Q: The target is a bacterial DUF2283 domain-containing protein: MILEYHPETDMLYIKLMEGISTESEEITPGVVLDFDERNYVIGIEIEDASKFVDLSRLELKALPLADLILTERAPTAG

The starting antibody Fv, numbered sequentially along each chain, is: VH: QVQLVQSGAEVKKPGASVKVSCKASGYTFTDHLIHWVRQAPGQGLEWMGYIAPYNGITKYNEKFKGKATMTSDTSASTAYMELSSLRSDDTAVYYCARQGEGRDKALNYWGQGTTVTVSS VL: DIVMTQSPSTLSASVGDRVTITCKASQSVTRYLAWYQQKPGKAPKLLISDANTLQSGVPSRFSGSGSGTEFTLTISSLQPDDFATYFCQQNLKSPYTFGQGTKLEIK

Modelled complex:
């Protein structure tokens, strides 16, 4: 599972599994589900994420993780 | 570099079938959907459907269900579209196109097109 | 099916002009809209994905905007190479319908 924040658009993308999106559905304003060709949800798009999601803290409980990877965004030089 | 090379032009009589090929190169064939798009003479673009090469799952525009059959051969990196029971109004240019990665559903690379002419 | 309606159907313009083409969806497509350019006898070429994302190799005079139901393609200073037919396409959900096209002609 990948949590990817896009600060340019203030969008949080939650990639649930690898796949190619074929259908998308806005289930409520600012929340979009992405489906693959088998109709499985492969991703979740959350708009205005800084407003509706607490991005400062992540708690992981009872996840059977083998690996945890934290990738920092490279500094943007103007 | 990504390339989609289609088979050559076809002239057919009503009632015949035609099979158009689309050979992919320059990328991993199973990582992207292949779409088919029709353009009748002097007309706009019409989405026909897609195939997922890695599992063979297809989605058709209802307009072309029963007319078009999409398949692929992953060992040859080639997608196919067969049109059956051809009529004069099936005369068009048929394009294959590759979908982007992940959530990007835009068609980022296109074949050169295959002209199918159906005349009595 | 989501109906995509472009305006105008034909646009006459001169080199150096600013050109705007609009695309309206019959229901919201969020940002899932693409713009294609097609020259006579050639395959379409993707210019813009996700309403405003310029594709690699596309000149910066092209831009896209909009979300939901209304979208625009803008060419800031028209060049001779830009005379073509332009199509929008929604790709939120199948069938991935195209607009009817806008033919951009030299004045």
């Amino acid at each position: 599972m990948i949590l990817e924040y896009h600060p340019e658009t203030d969008m949080l993308y939650i990639k649930l599994m690898e796949g190619i999106s074929t259908e998308s559905e806005e289930i409520t304003p600012g929340v979009v589900l992405d489906f693959d060709e088998r109709n499985y949800v492969i991703g979740i798009e959350i708009e205005d994420a800084s407003k509706f999601v607490d991005l400062s803290r992540l708690e992981l409980k009872a996840l059977p993780l083998a690996d945890l990877i934290l990738t920092e965004r490279a500094p943007t030089a103007g | 570099q990504v390339q989609l090379v289609q088979s050559g032009a076809e002239v057919k009589k009503p009632g015949a079938s035609v099979k158009v090929s689309c050979k992919a190169s320059g990328y991993t064939f199973t990582d992207h959907l292949i779409h088919w798009v029709r353009q009748a003479p002097g007309q706009g673009l019409e989405w026909m459907g897609y195939i997922a090469p890695y599992n063979g799952i297809t989605k058709y525009n209802e307009k072309f269900k029963g007319k078009a059959t999409m398949t692929s051969d992953t060992s040859a990196s080639t997608a196919y579209m067969e049109l059956s029971s051809l009529r004069s109004d099936d005369t068009a240019v048929y394009y294959c196109a590759r979908q982007g990665e992940g959530r990007d559903k835009a068609l980022n690379y296109w074949g050169q097109g295959t002209t199918v002419t159906v005349s009595s | 099916d989501i109906v995509m309606t472009q305006s105008p159907s034909t646009l006459s313009a001169s080199v150096g002009d600013r050109v705007t083409i609009t695309c309206k969806a019959s229901q919201s497509v969020t940002r899932y809209l693409a713009w294609y350019q097609q020259k006579p006898g050639k395959a379409p070429k993707l210019l813009i994905s996700d309403a405003n994302t310029l594709q690699s190799g596309v000149p910066s005079r092209f831009s896209g905007s909009g979300s939901g139901t209304e979208f625009t393609l803008t060419i800031s200073s028209l060049q001779p190479d830009d005379f073509a037919t332009y199509f929008c396409q929604q790709n939120l959900k199948s069938p991935y319908t195209f607009g009817q096209g806008t033919k951009l002609e030299i004045k």

A: Every structure and binding effect here is a computer prediction about the interface, not a measurement.

Q: Light-chain Lys93 grazes target Glu23 and Ser24, and light-chain Tyr96 hydrogen-bonds to the backbone of target Thr22. If we make K93N+Y96F, do we lose predicted affinity?

A: No, it is kept, and the start remains the working design. Asn93 bonds to the target's Ser24 backbone, while Phe96, lacking a hydroxyl, gives up the Thr22 bond. The gain may offset the loss.

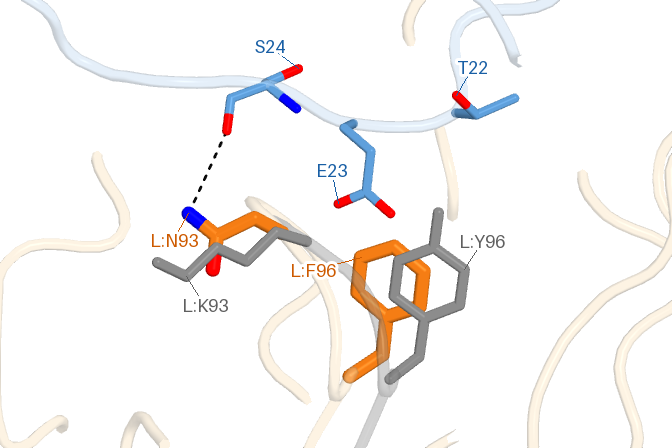
Light-chain K93N+Y96F, with old side chains in gray, new ones in orange, and target Thr22, Glu23 and Ser24 in blue. Here and below, any dashes link polar atoms that lie close in one sampled model; the text counts only contacts that most of the models share.

Q: Heavy-chain Lys105 lies against target Ser21 and Thr22 and hydrogen-bonds to Ser24. How is K105Y predicted to bind compared with the working design?

A: Far more weakly, so it is dropped. No reliable pose emerges to show new contacts. A bulky, neutral ring is probably a poor substitute for a flexible cation on this acidic surface.

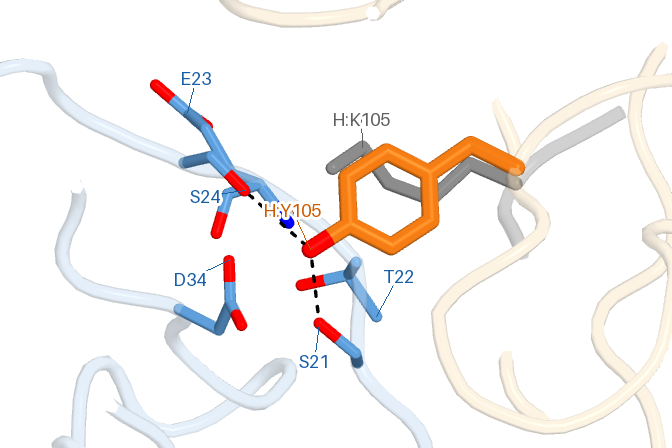
Heavy-chain K105Y with target Ser21, Thr22, Glu23, Ser24 and Asp34.

Q: Light-chain Ser94 hydrogen-bonds to target Glu23 through its backbone and side chain. Does light-chain S94R, together with K105N at that same heavy-chain lysine, impair predicted binding?

A: Yes, severely, and neither mutation is kept. The antibody cannot be placed with confidence. Asparagine may lack the reach and charge of lysine, or arginine may crowd the serine's site, but their effects cannot be separated.

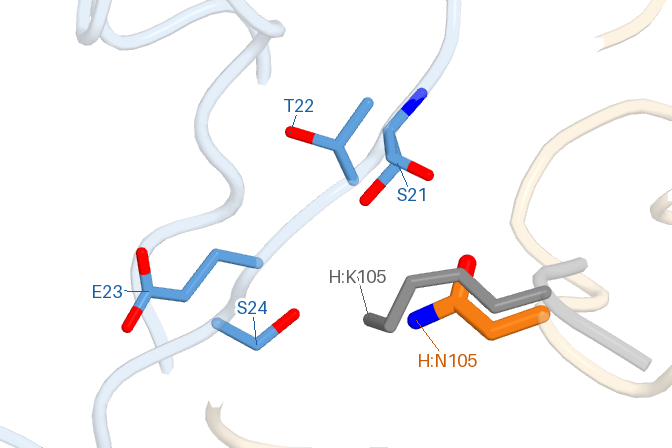
Heavy-chain K105N with target Ser21, Thr22, Glu23 and Ser24.

Q: Heavy-chain Tyr50 rests against target Thr22 and Glu37, while heavy-chain Lys59 only just reaches target Glu23. Do we lose predicted affinity with Y50Q+K59N?

A: Yes, it falls, so the working design stands. Asn59 hydrogen-bonds to Glu23, but Gln50 only skims Thr22, and heavy-chain Arg103 loses its salt bridge to target Glu45. The added hydrogen bonding probably cannot repay the lost aromatic packing and charge pairing.

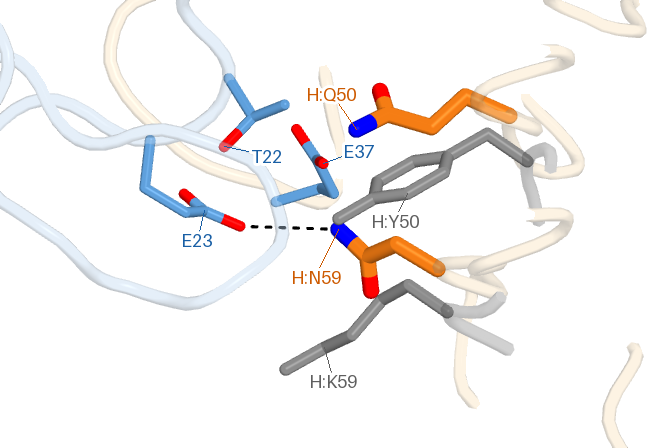
Heavy-chain Y50Q+K59N with target Thr22, Glu23 and Glu37.

Q: Heavy-chain Leu33 packs against target Ile20, and light-chain Thr30 against target Glu26. Describe the expected binding with heavy-chain L33F plus light-chain T30S.

A: It is predicted to be weaker than the working design's, and the pair is set aside. Phe33 spreads over target Ile20, Thr22 and Glu37, while Ser30 makes only glancing contact with Glu26 and Val32. Heavy-chain Arg103 also stops packing against target Glu45. The larger ring may disturb the fit, or the threonine's methyl group may be missed.

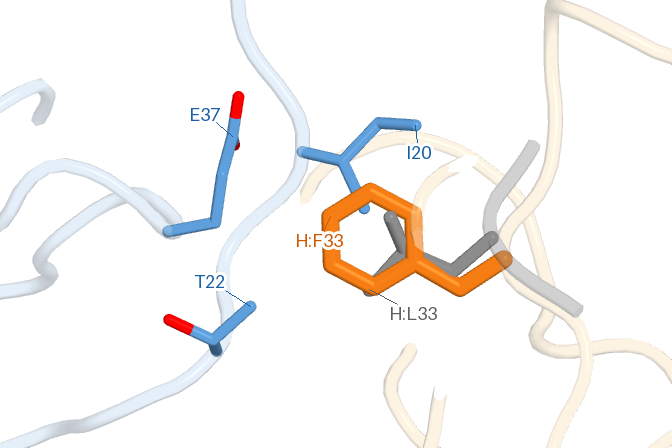
Heavy-chain L33F with target Ile20, Thr22 and Glu37.

Q: Take heavy-chain Lys105, on target Ser21, Thr22 and Ser24, and light-chain Ser94, bonded to target Glu23. Does K105R+S94H impair predicted binding?

A: No, it improves it, and this becomes the working design. Arg105 lies along target Ser21 through Glu23, hydrogen-bonds to Ser21, Ser24 and the Glu23 backbone, and forms a salt bridge with Asp34. His94 packs against Glu23, retains its backbone's bond to that residue and bonds to the Thr22 backbone. Elsewhere, heavy-chain Lys59 gains bonds to target Asn39 and the Glu37 backbone, though some packing by other residues is lost. Arginine's broad, charged tip plausibly suits this cluster of oxygen atoms, but the credit belongs to the pair.

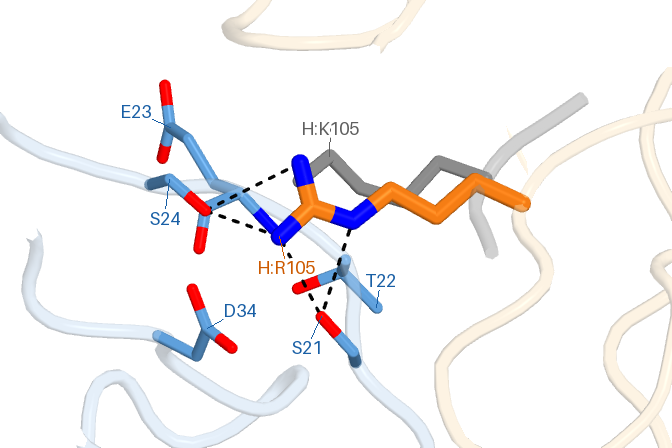
Heavy-chain K105R with target Ser21, Thr22, Glu23, Ser24 and Asp34.

Q: Heavy-chain Leu33 still sits against target Ile20. If we make L33R, is affinity expected to drop?

A: Yes, predicted affinity falls sharply, so leucine stays. There is no dependable pose to inspect, but burying a charge against a hydrophobic isoleucine would probably be costly.

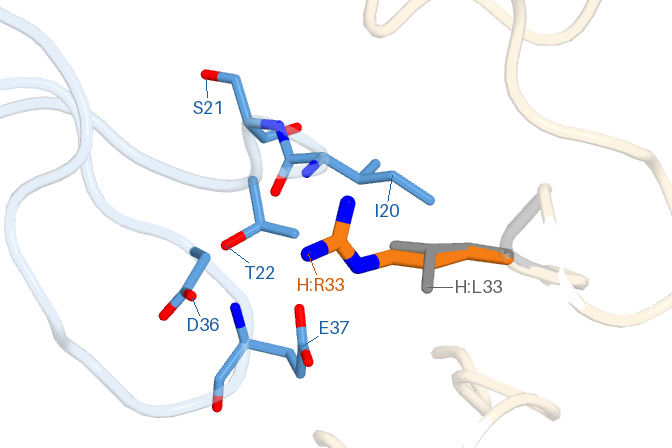
Heavy-chain L33R laid onto the earlier design's pose, with target Ile20, Ser21, Thr22, Asp36 and Glu37.

Q: Light-chain Lys93 now leans on target Glu23. How does K93R compare with the working design?

A: It is predicted to bind about as well and is not adopted. Arg93 leans on Glu23 too, so either long, positive side chain seems to serve.

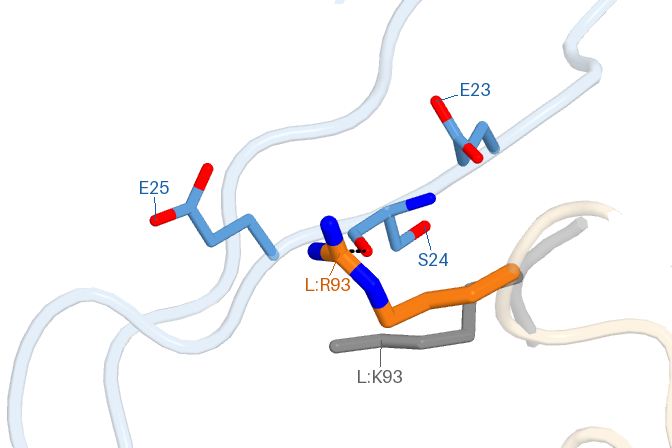
Light-chain K93R with target Glu23, Ser24 and Glu25.

Q: Heavy-chain Asn55 hydrogen-bonds to target Glu37, and light-chain Tyr32 both bonds to and packs against target Glu45. Does N55W+Y32I impair modelled binding?

A: Yes, greatly, and both mutations are discarded. Trp55 keeps a bond to Glu37 and packs against it and target Arg38, but Ile32 loses Glu45 and merely brushes target Ser24. Heavy-chain Tyr50 and Tyr54 also lose contact with Glu37. Crowding by tryptophan, removal of the light-chain tyrosine, or both could be responsible.

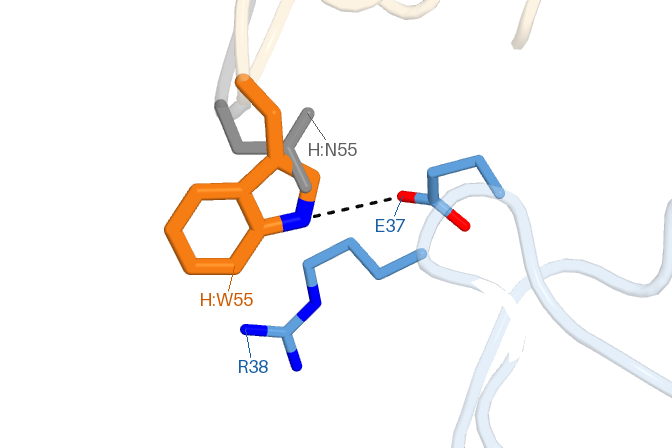
Heavy-chain N55W with target Glu37 and Arg38.

Q: If we make heavy-chain L33K, replacing the leucine that meets target Ile20, do we lose predicted affinity?

A: Yes, by a wide margin, and the working design is unchanged. As with arginine, the complex has no trustworthy arrangement. Although the target is acidic overall, this spot appears to need a nonpolar partner.

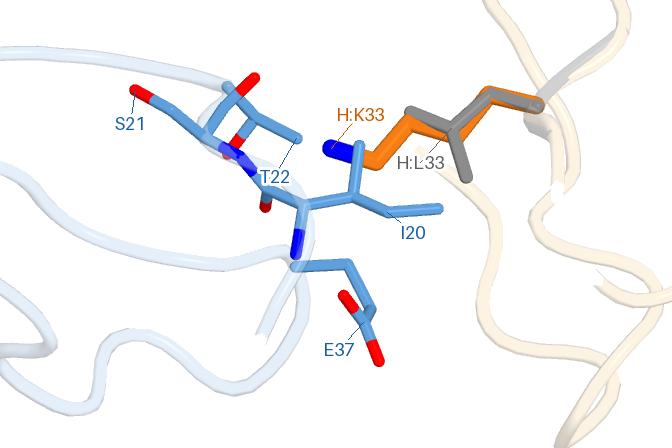
Heavy-chain L33K laid onto the earlier design's pose, with target Ile20, Ser21, Thr22 and Glu37.

Q: Light-chain Leu92 hydrogen-bonds to target Ser24, backbone to backbone. Describe how L92Y compares with the working design.

A: It is predicted to bind more tightly and becomes the new working design. Tyr92 preserves the backbone bond, packs against Ser24 and hydrogen-bonds to the backbone of target Glu26. The likely advantage is a ring that lies along the target strand while carrying a hydroxyl to a partner farther on.

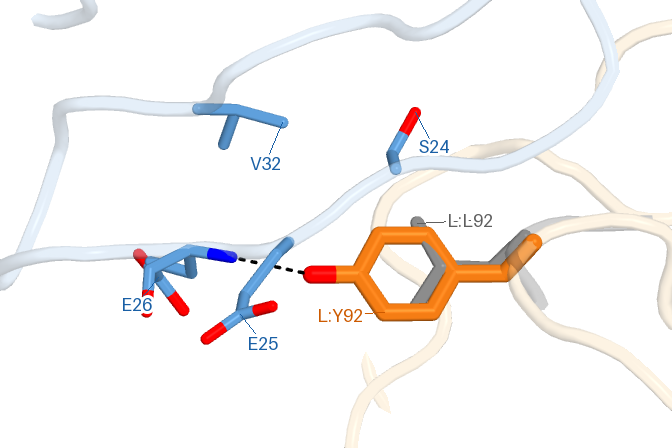
Light-chain L92Y with target Ser24, Glu25, Glu26 and Val32.

Q: Light-chain Tyr32 now hydrogen-bonds to target Asp34 and Glu45 and rests against the latter. Does Y32H impair predicted binding?

A: No, it is left intact, though tyrosine stays. His32 keeps the bond and packing with Glu45 but not the Asp34 bond. A polar ring that engages Glu45 may be enough here.

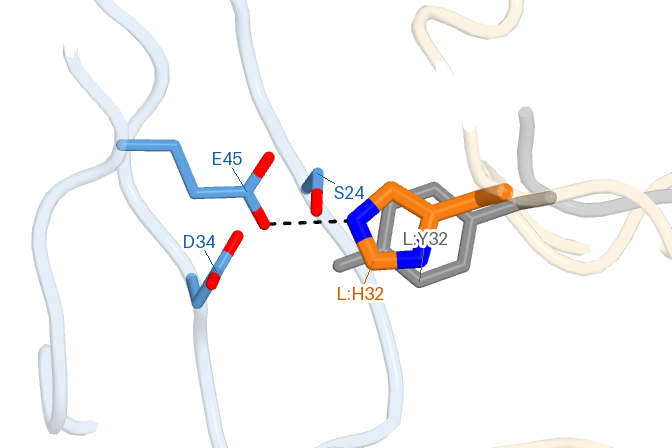
Light-chain Y32H with target Ser24, Asp34 and Glu45.

Q: Heavy-chain Ala52 touches target Glu37, while light-chain Asn52 has no consistent target contact. Do we lose predicted affinity with heavy-chain A52Y plus light-chain N52S?

A: No, it holds about level, and neither is carried forward. The tyrosine reaches target Ile20 as well as Glu37, and the serine finds no lasting partner. Both mutations may be neutral, or their effects may cancel.

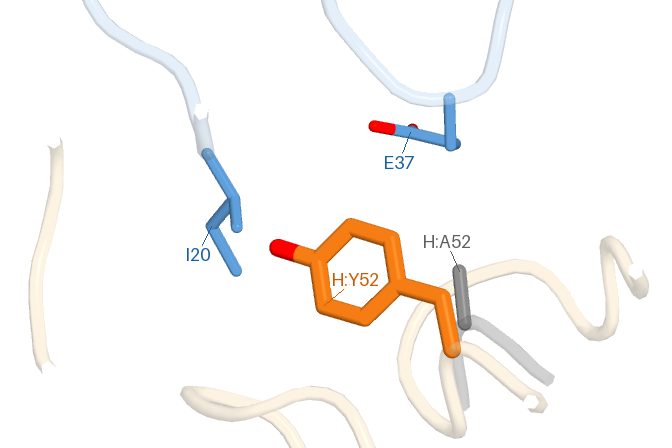
Heavy-chain A52Y with target Ile20 and Glu37.

Q: How does heavy-chain A52Y alone, replacing that alanine beside target Glu37, compare with the working design?

A: Its computed binding is much the same, so alanine remains. Tyr52 again packs against target Ile20 and Glu37. The site seems to have room for a ring, but the contacts do not explain why the extra packing brings no benefit.

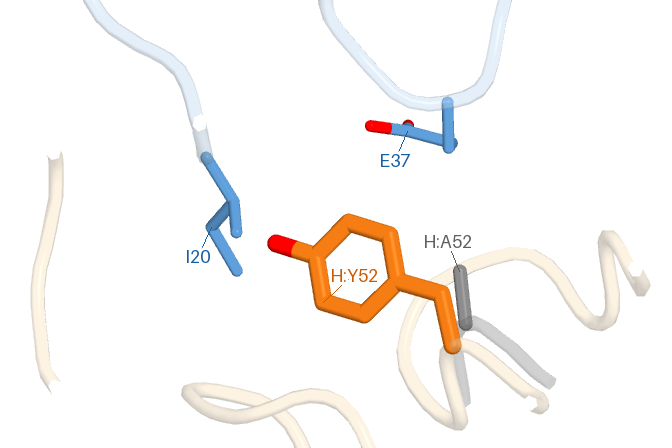
Heavy-chain A52Y beside target Ile20 and Glu37.

Q: Heavy-chain Lys59 bonds to target Asn39 and the Glu37 backbone, and light-chain Tyr92 engages target Ser24 and Glu26. Does K59H+Y92R impair predicted binding?

A: Yes, it is impaired, and the pair is dropped. His59 makes no stable target contact. Arg92 bonds to the Ser24 backbone but lacks the tyrosine's packing and Glu26 bond. Salt bridges appear from heavy-chain Arg103 to target Asp34 and from light-chain Arg31 to target Glu45, yet apparently cannot make up for the losses at one or both mutated sites.

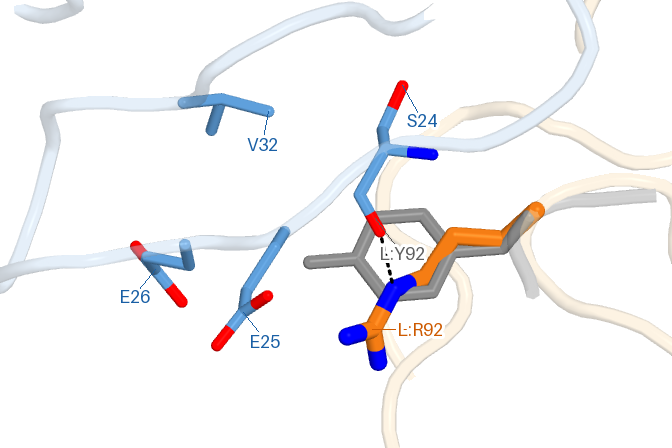
Light-chain Y92R with target Ser24, Glu25, Glu26 and Val32.

Q: Heavy-chain Tyr54 touches target Ile20 and Glu37 in the starting design but has no persistent contact in the working design. Does Y54D cost predicted affinity?

A: No, it is about unchanged, and tyrosine is retained. Asp54 has no regular target partner either, which may explain why a negative charge is tolerated against an acidic target.

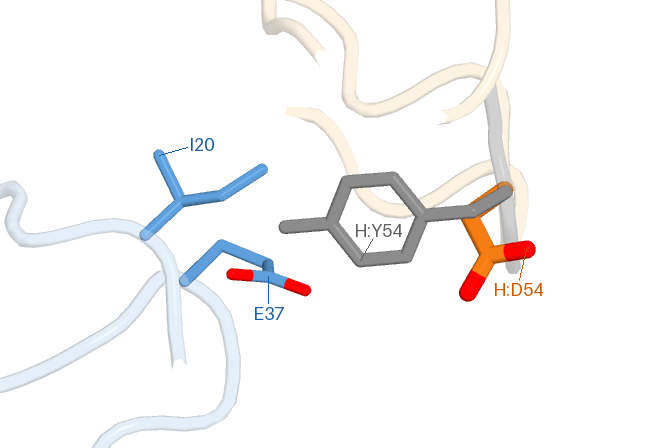
Heavy-chain Y54D with target Ile20 and Glu37.

Q: Light-chain Tyr96 still hydrogen-bonds to the backbone of target Thr22. Describe the expected binding of Y96H.

A: It is predicted to bind much as the working design does, and does not replace it. His96 makes the same bond, suggesting that a ring nitrogen can stand in for the hydroxyl.

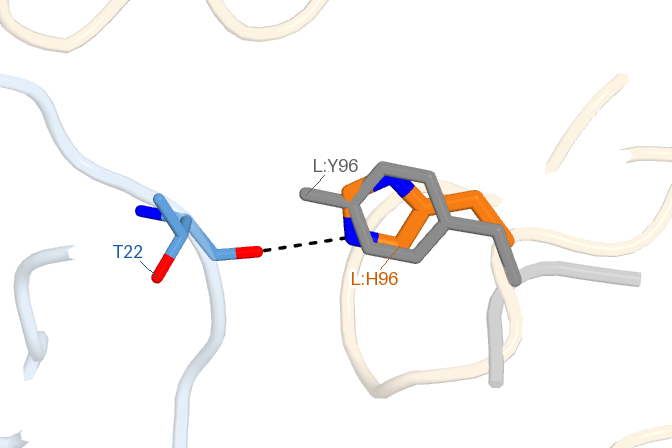
Light-chain Y96H with target Thr22.

Q: Does light-chain Y96W, at that same contact with the target's Thr22 backbone, impair modelled binding?

A: No, it is preserved, and tyrosine stays. Trp96 keeps the bond and packs against Thr22, which light-chain His94 now does too. The position seems to accept various aromatic rings without rewarding extra bulk.

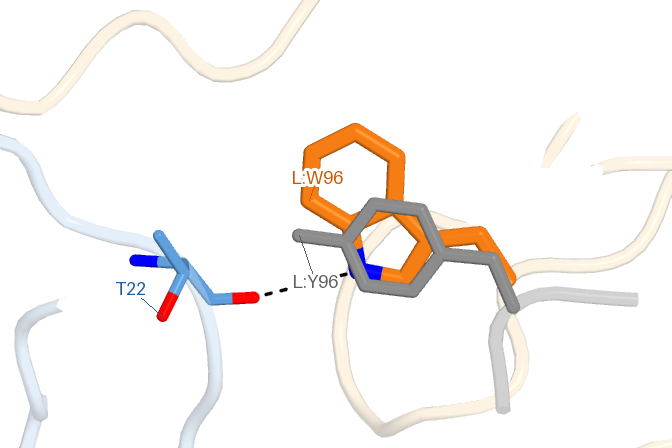
Light-chain Y96W with target Thr22.

Q: Which design is best overall?

A: The one carrying heavy-chain K105R and light-chain L92Y+S94H. It is predicted to bind far better than the start, with a confidently modelled interface.

Its sequence is: VH: QVQLVQSGAEVKKPGASVKVSCKASGYTFTDHLIHWVRQAPGQGLEWMGYIAPYNGITKYNEKFKGKATMTSDTSASTAYMELSSLRSDDTAVYYCARQGEGRDRALNYWGQGTTVTVSS VL: DIVMTQSPSTLSASVGDRVTITCKASQSVTRYLAWYQQKPGKAPKLLISDANTLQSGVPSRFSGSGSGTEFTLTISSLQPDDFATYFCQQNYKHPYTFGQGTKLEIK

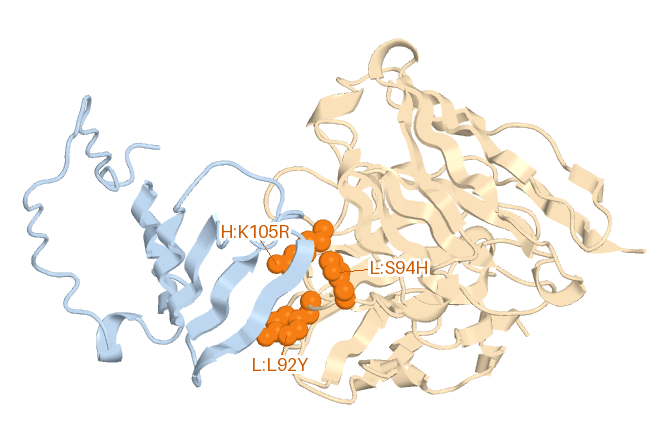
The whole final complex, with the target in pale blue, the binder in pale orange and side chains that differ from the start as orange spheres.

Q: What does this target want from a binder?

A: The predictions favor hydrogen bonding and close packing along target Ser21 to Glu26, often to the backbone. Heavy-chain Gln99 and Gly102 hold Ser21, and the gains come from tyrosine at light-chain 92 and from arginine at heavy-chain 105 paired with histidine at light-chain 94. Positive charge seems most useful where it has a specific partner, as heavy-chain Arg105 and Arg103 do in target Asp34 and Glu45.

Around that core, they favor leucine at heavy-chain 33 against target Ile20, a hydrogen-bonding ring at light-chain 32 against target Glu45, and keeping heavy-chain Tyr50, Asn55 and Lys59 around target Glu37, though those three are only changed alongside other mutations. Heavy-chain 52 and 54 and light-chain 93 and 96 look tolerant.

They argue most clearly against a positive charge at heavy-chain 33 and tyrosine at heavy-chain 105. The pairs heavy-chain K105N plus light-chain S94R, and heavy-chain N55W plus light-chain Y32I, are also predicted to be very costly.